The starting design is an 82-residue helical minibinder that lays its first helix across the helices of its target, a DUF3791 domain-containing protein from Fibrobacter. Every structure and outcome here is predicted, not measured.

Target: MDKQISWTVAAISEFAKAKALSVKQVFNYLSLFKGLDFLQEHYGAEHLLSFDDAVDDLTAICQRNGGQIR

Starting binder: MTLLEIAFRLFVFILYMGLESKDPEEKKAIDQLKEALDKPYADNIEAAKKVRAVAVDGDVKNAAQELVEVLKGLKAEQEAAQ

In silico complex, binder last:
Amino acid sequence: MDKQISWTVAAISEFAKAKALSVKQVFNYLSLFKGLDFLQEHYGAEHLLSFDDAVDDLTAICQRNGGQIR
Amino acid sequence: MTLLEIAFRLFVFILYMGLESKDPEEKKAIDQLKEALDKPYADNIEAAKKVRAVAVDGDVKNAAQELVEVLKGLKAEQEAAQ
Repeated sequence: MDKQISWTVAAISEFAKAKALSVKQVFNYLSLFKGLDFLQEHYGAEHLLSFDDAVDDLTAICQRNGGQIR
Repeated sequence: MTLLEIAFRLFVFILYMGLESKDPEEKKAIDQLKEALDKPYADNIEAAKKVRAVAVDGDVKNAAQELVEVLKGLKAEQEAAQ
């Protein structure tokens, strides 16, 4: 739990920087469009990737679930 | 949602808010919560209570309160499984 939480915070921080969103905005977005579900369920593979790759996957998943971003 | 899933989201939220906090005492308490992540639930609970006590952001304070209760539940489940 501890390593997964720390990695997830870092991944969300990188996503927020990439999309120029505030803390609460990005948390609400990821919660609404299954981004948090994705990070939690796919941690095993995603934490082995670069943060850039994880941000790309997260963007793709959220967009497929109806979240527009840019 | 399980207690573990709820705790995960509360930890993520609070620690993420700590990165953006402008209040030194709030930030310090959240940093201490981060340091407690690899410790037993009793340590997590005490660190979450500290965040609750010093938090200036209302959403952080509410999340810390919920985290205290969820961690107590997780501790009880762990003890019952032993």

Along that helix, Phe8, Val12, Phe13 and Tyr16 cover a largely nonpolar strip that includes target Ile5, Val9, Ile12 and Phe27. Around it, Arg9 pairs with target Asp37, and Asp57 and Asp59 with target Lys24. Residues belong to the binder unless marked as the target's.

## Positions 5 and 12

What would you expect from swapping glutamate 5 to aspartate and valine 12 to arginine? Expect far weaker binding, with no reliable placement on the target. Val12 sits against target Thr8 and Val9, where a long, charged side chain probably cannot fit.

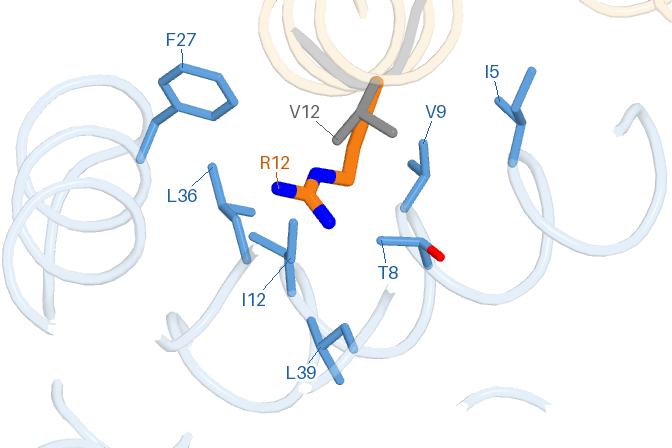
Valine 12 to arginine, overlaid on the earlier pose, with the old side chain gray, the new one orange and target residues, including Thr8 and Val9, blue. Throughout, dashed lines are the polar contacts of just the one model drawn; some don't hold up in repeat predictions, and the text doesn't count them.

## Positions 8, 38 and 57

Would phenylalanine 8 to threonine, aspartate 38 to isoleucine and aspartate 57 to tyrosine tighten or loosen the grip? Loosen it greatly, in a prediction that finds no convincing complex. The ring covering target Ile5 and Thr8 goes, as does a salt bridge to target Lys24, so blame cannot be assigned.

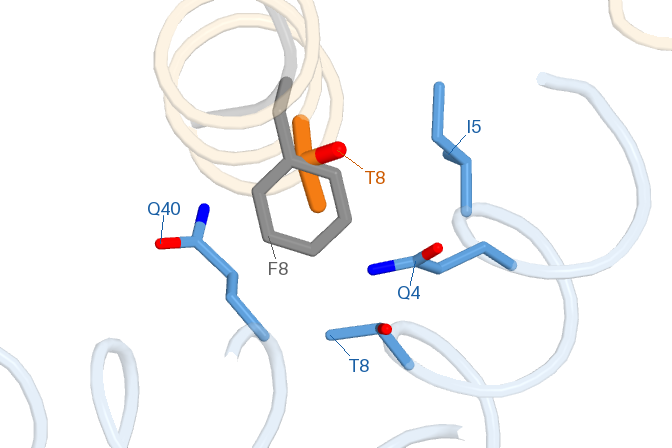
Phenylalanine 8 to threonine, beside target Gln4, Ile5, Thr8 and Gln40.

## Positions 12 and 57

Does valine 12 to tyrosine with aspartate 57 to tryptophan improve binding, or is it a liability? It's a severe predicted liability, leaving the docking uncertain. Tyrosine may crowd target Thr8 and Val9, and tryptophan cannot replace the salt bridge to target Lys24.

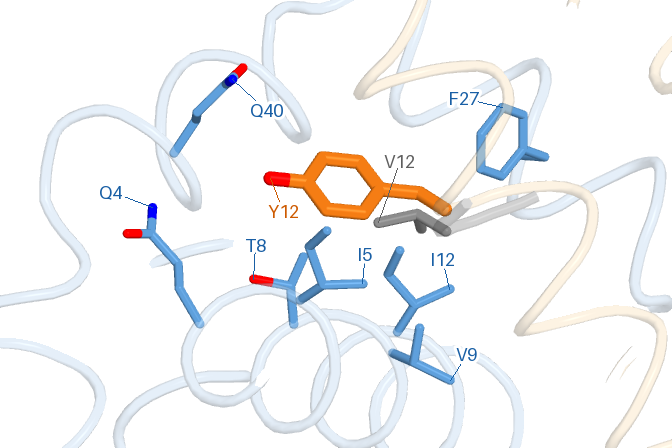
Valine 12 to tyrosine, among target Ile5, Thr8, Val9 and Phe27.

## Positions 5 and 38

What should follow from glutamate 5 to glutamine and aspartate 38 to tyrosine? Expect roughly unchanged binding. Gln5 rests on target Gln40, which glutamate only grazes, and Tyr38 meets target Asp2 without the former charge repulsion. Both sound helpful, yet together they bring no clear gain.

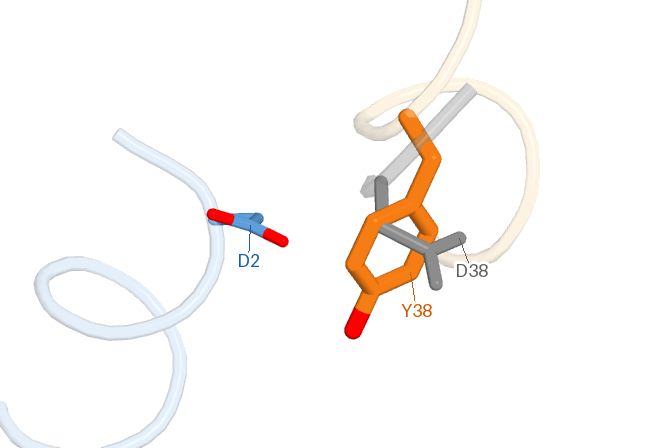
Aspartate 38 to tyrosine, beside target Asp2.

## Positions 41 and 43

Would tyrosine 41 to leucine and aspartate 43 to glutamate tighten or loosen the grip? Neither, by prediction. Both lie in the third helix, with no lasting target contact before or after.

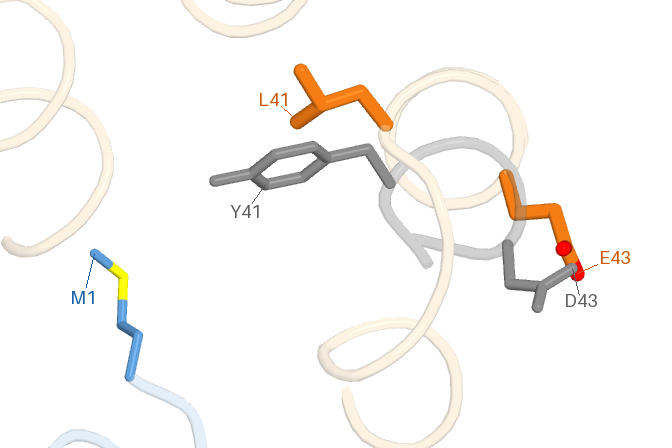
Tyrosine 41 to leucine and aspartate 43 to glutamate, shown with target Met1.

## Positions 11 and 20

Do phenylalanine 11 to glutamate and glutamate 20 to glutamine help or harm? Neither; the variant is predicted to be neutral. The positions still touch target Ile5 and Val23 respectively, while Arg9 adds target Leu36 and Tyr16 adds target Val9. Position 11 may be exposed enough to tolerate a charge.

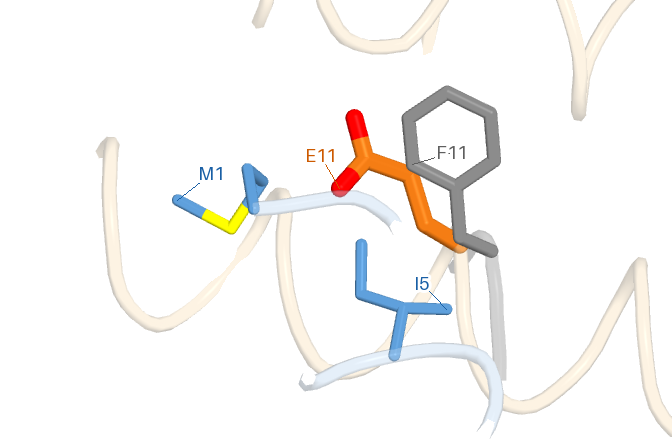
Phenylalanine 11 to glutamate, near target Met1 and Ile5.

## Positions 12 and 13

What would you expect from valine 12 to arginine and phenylalanine 13 to lysine? Expect much weaker binding and no settled arrangement. The original side chains cover target Thr8, Val9 and Phe27, where two buried positive charges would probably find no partners.

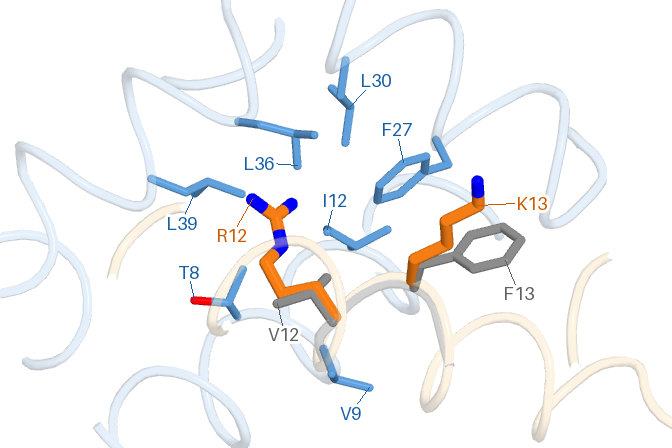
Valine 12 to arginine and phenylalanine 13 to lysine, overlaid on the earlier pose near target Val9 and Phe27.

## Positions 11 and 38

Would phenylalanine 11 to methionine and aspartate 38 to proline tighten or loosen the grip? Tighten it greatly, the prediction says, and this variant becomes the running best. Met11 keeps target Ile5 and adds target Met1, while Val12 also reaches target Ile5. Pro38 removes a negative charge beside target Asp2 and may stiffen its loop. The tyrosine variant removes that charge without gain, so charge relief alone seems insufficient.

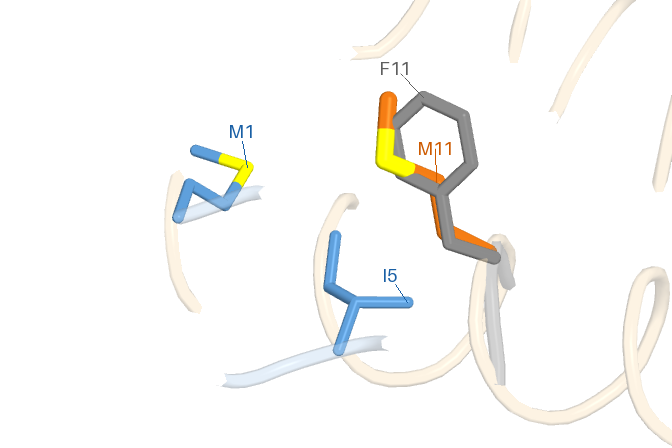
Phenylalanine 11 to methionine, beside target Met1 and Ile5.

## Positions 16, 53 and 59

Do tyrosine 16 to leucine, alanine 53 to serine and aspartate 59 to glutamate improve binding, or are they a liability? They greatly improve predicted binding, and all three join the running best. Leu16 keeps target Ile12 and Val23 but trades target Ser13 and Val26 for Val9 and Phe27, plausibly fitting this nonpolar hollow better. Val12 also gains target Phe27. Ser53 makes no steady contact, and Glu59 keeps its salt bridge to target Lys24 while Asp57 loses its own.

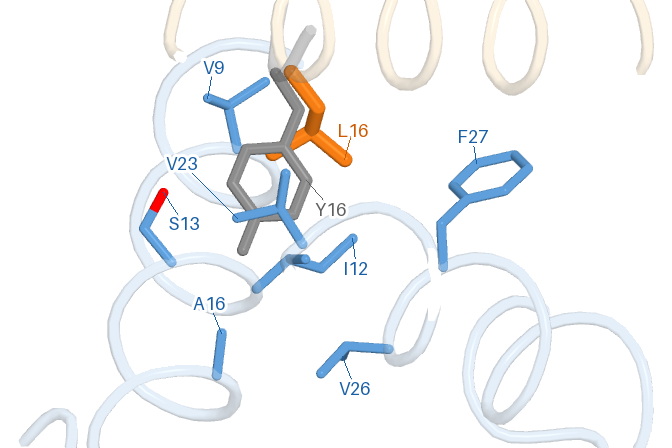
Tyrosine 16 to leucine, among target Val9, Ile12, Val23 and Phe27.

## Positions 9, 12 and 41

What should follow from arginine 9 to serine, valine 12 to lysine and tyrosine 41 to tryptophan? Expect far weaker binding, with no dependable complex. Serine gives up the salt bridge to target Asp37, and lysine probably forces a charge against target Ile5 and Phe27.

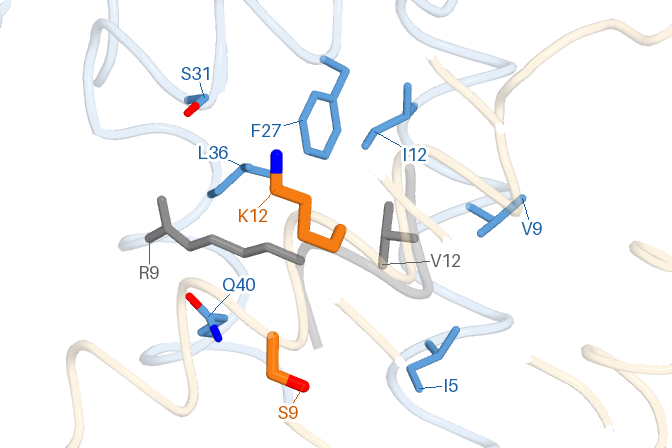
Valine 12 to lysine and arginine 9 to serine, overlaid on the earlier pose near target Ile5, Phe27 and Leu36.

## Positions 4 and 8

Would leucine 4 to tryptophan and phenylalanine 8 to threonine tighten or loosen the grip? Neither, as modelled. Thr8 only brushes the surface that phenylalanine covers, but Trp4 extends from target Met1 to Gln4, and Glu5 settles on target Gln40. These gains may offset the missing ring.

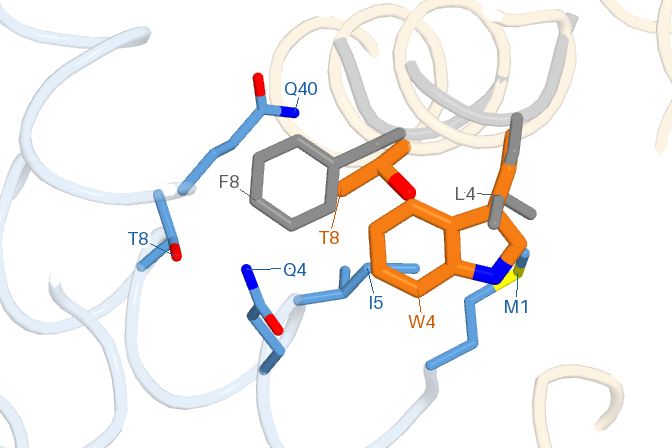
Phenylalanine 8 to threonine and leucine 4 to tryptophan, beside target Met1, Gln4 and Ile5.

## Positions 5, 15 and 59

Do glutamate 5 to aspartate, leucine 15 to phenylalanine and glutamate 59 to lysine help or harm? They harm predicted binding. Lys59 turns attraction to target Lys24 into repulsion, a plausible cause. Asp5 gains a hydrogen bond to target Gln40 and Phe15 reaches target Ile5, but Val12 and Leu37 lose that isoleucine.

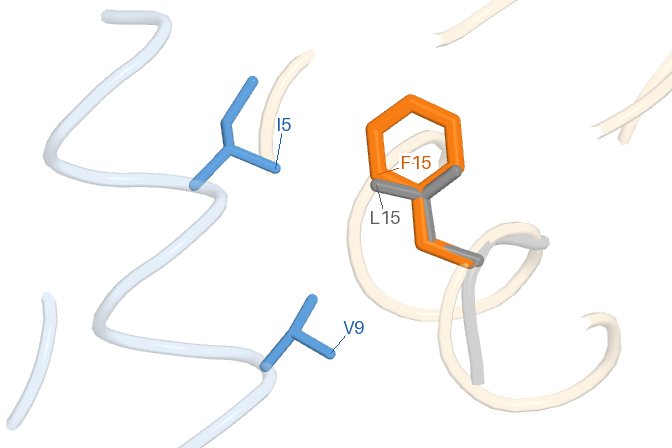
Leucine 15 to phenylalanine, beside target Ile5 and Val9.

## Positions 17 and 59

Would methionine 17 to leucine and glutamate 59 to tyrosine tighten or loosen the grip? Neither, the prediction suggests. Both new side chains lean on target Lys24, and Glu20 gains a hydrogen bond to the backbone of target Val23. The lost salt bridge seems dispensable here.

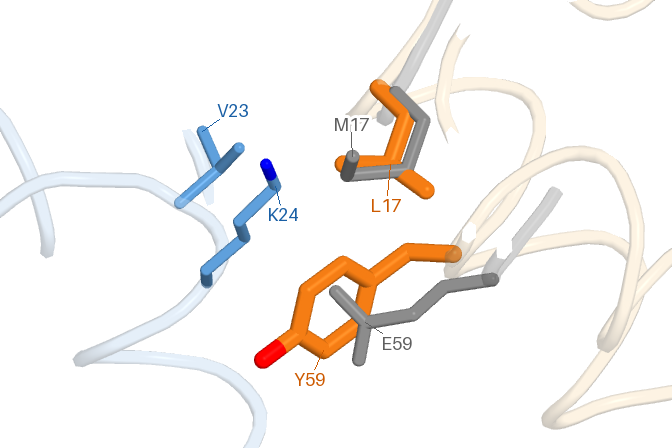
Methionine 17 to leucine and glutamate 59 to tyrosine, near target Val23 and Lys24.

## Positions 9 and 16

Do arginine 9 to tryptophan and leucine 16 to phenylalanine improve binding, or are they a liability? They're a large predicted liability. Trp9 keeps target Leu36 and Gln40 but forfeits the salt bridge to target Asp37. Phe16 retains leucine's neighbours and adds target Ser13, though its ring may fit less comfortably.

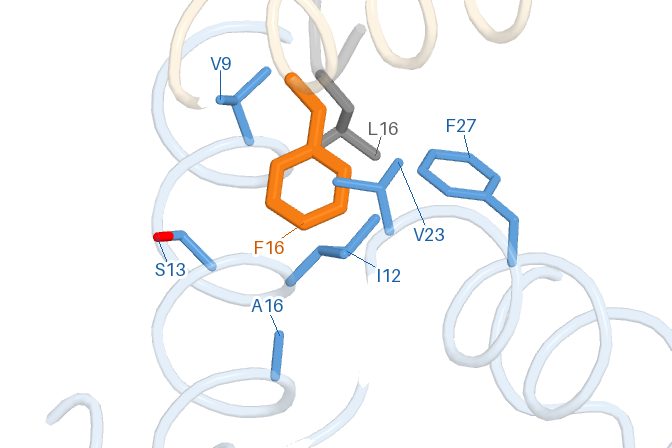
Leucine 16 to phenylalanine, among target Val9, Ile12, Ser13 and Phe27.

## Positions 16, 17 and 37

What would you expect from leucine 16 to isoleucine, methionine 17 to tyrosine and leucine 37 to isoleucine? Expect much weaker binding. The contacts don't explain it: both isoleucines keep the same partners, and Tyr17 adds a hydrogen bond to target Lys24.

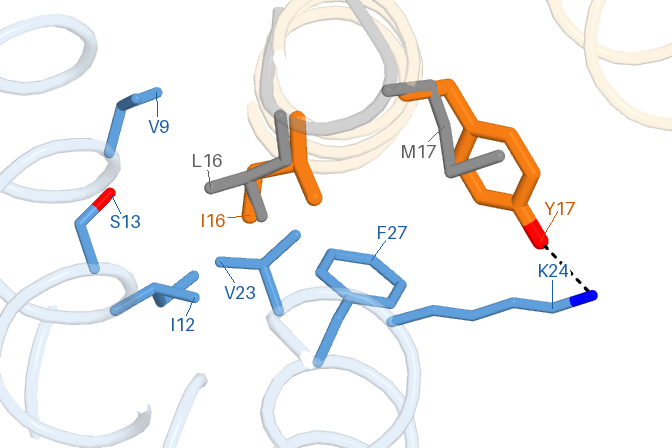
Leucine 16 to isoleucine and methionine 17 to tyrosine, beside target Ile12, Val23, Lys24 and Phe27.

## Positions 13 and 20

Would phenylalanine 13 to arginine and glutamate 20 to glutamine tighten or loosen the grip? Loosen it sharply, by prediction, leaving the binder without a clear seat. Gln20 is tolerated in an earlier variant, so suspicion falls on replacing the ring against target Phe27 with a charge.

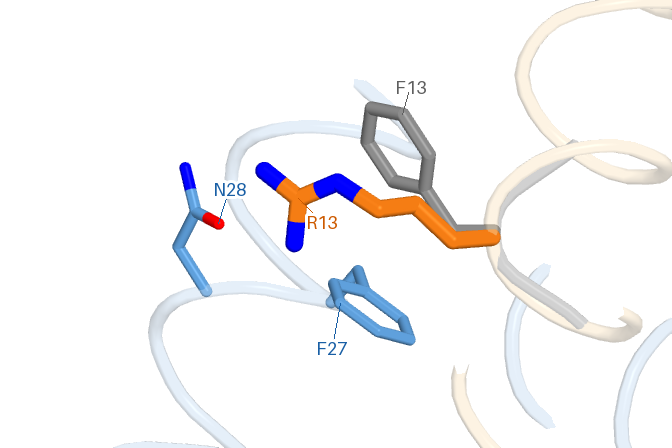
Phenylalanine 13 to arginine, overlaid on the earlier pose near target Phe27 and Asn28.

## Positions 11 and 59

Do methionine 11 to phenylalanine and glutamate 59 to aspartate help or harm? They improve predicted binding, giving a new running best with both starting residues restored. Phe11 holds target Ile5, as methionine does. The shorter Asp59 lies against target Lys24 as well as pairing with it, and Asp57 regains its salt bridge there, which may explain the gain.

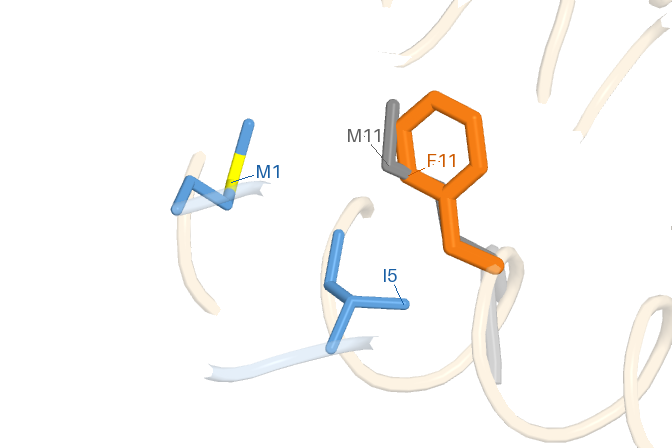
Methionine 11 to phenylalanine, beside target Met1 and Ile5.

## What the target wants

That last variant is the best overall, predicted to bind far better than the start. It carries tyrosine 16 to leucine, aspartate 38 to proline and alanine 53 to serine, none tested alone.

Final binder: MTLLEIAFRLFVFILLMGLESKDPEEKKAIDQLKEALPKPYADNIEAAKKVRSVAVDGDVKNAAQELVEVLKGLKAEQEAAQ

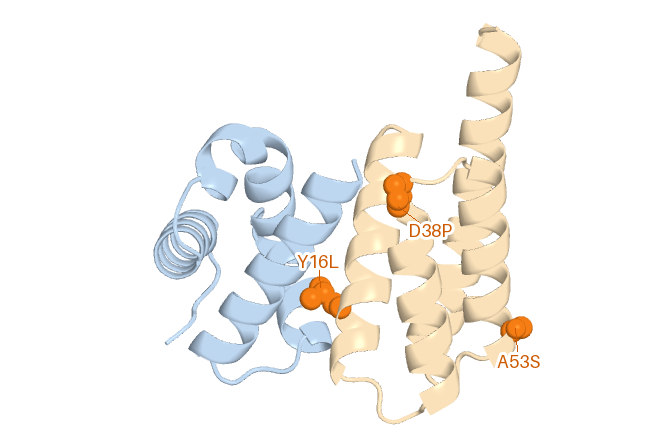
The final complex, with the target pale blue, the binder pale orange and side chains that differ from the start as orange spheres.

The predictions favor a closely fitted nonpolar face on the first helix: a small valine at 12 against target Ile5, Thr8 and Val9, phenylalanine at 13 on target Phe27, and leucine at 16 among target Val9, Ile12 and Val23. Around this core they favor arginine at 9 for target Asp37, aspartates at 57 and 59 for target Lys24, and proline in the loop at 38. Positions 4, 8 and 11 cover the start of the target chain and can be more forgiving.

The predictions argue against charge or bulk at 12 and positive charge at 13 or 59. More tentatively, since the swaps come in groups, they discourage giving up Arg9 or putting a ring or isoleucine at 16.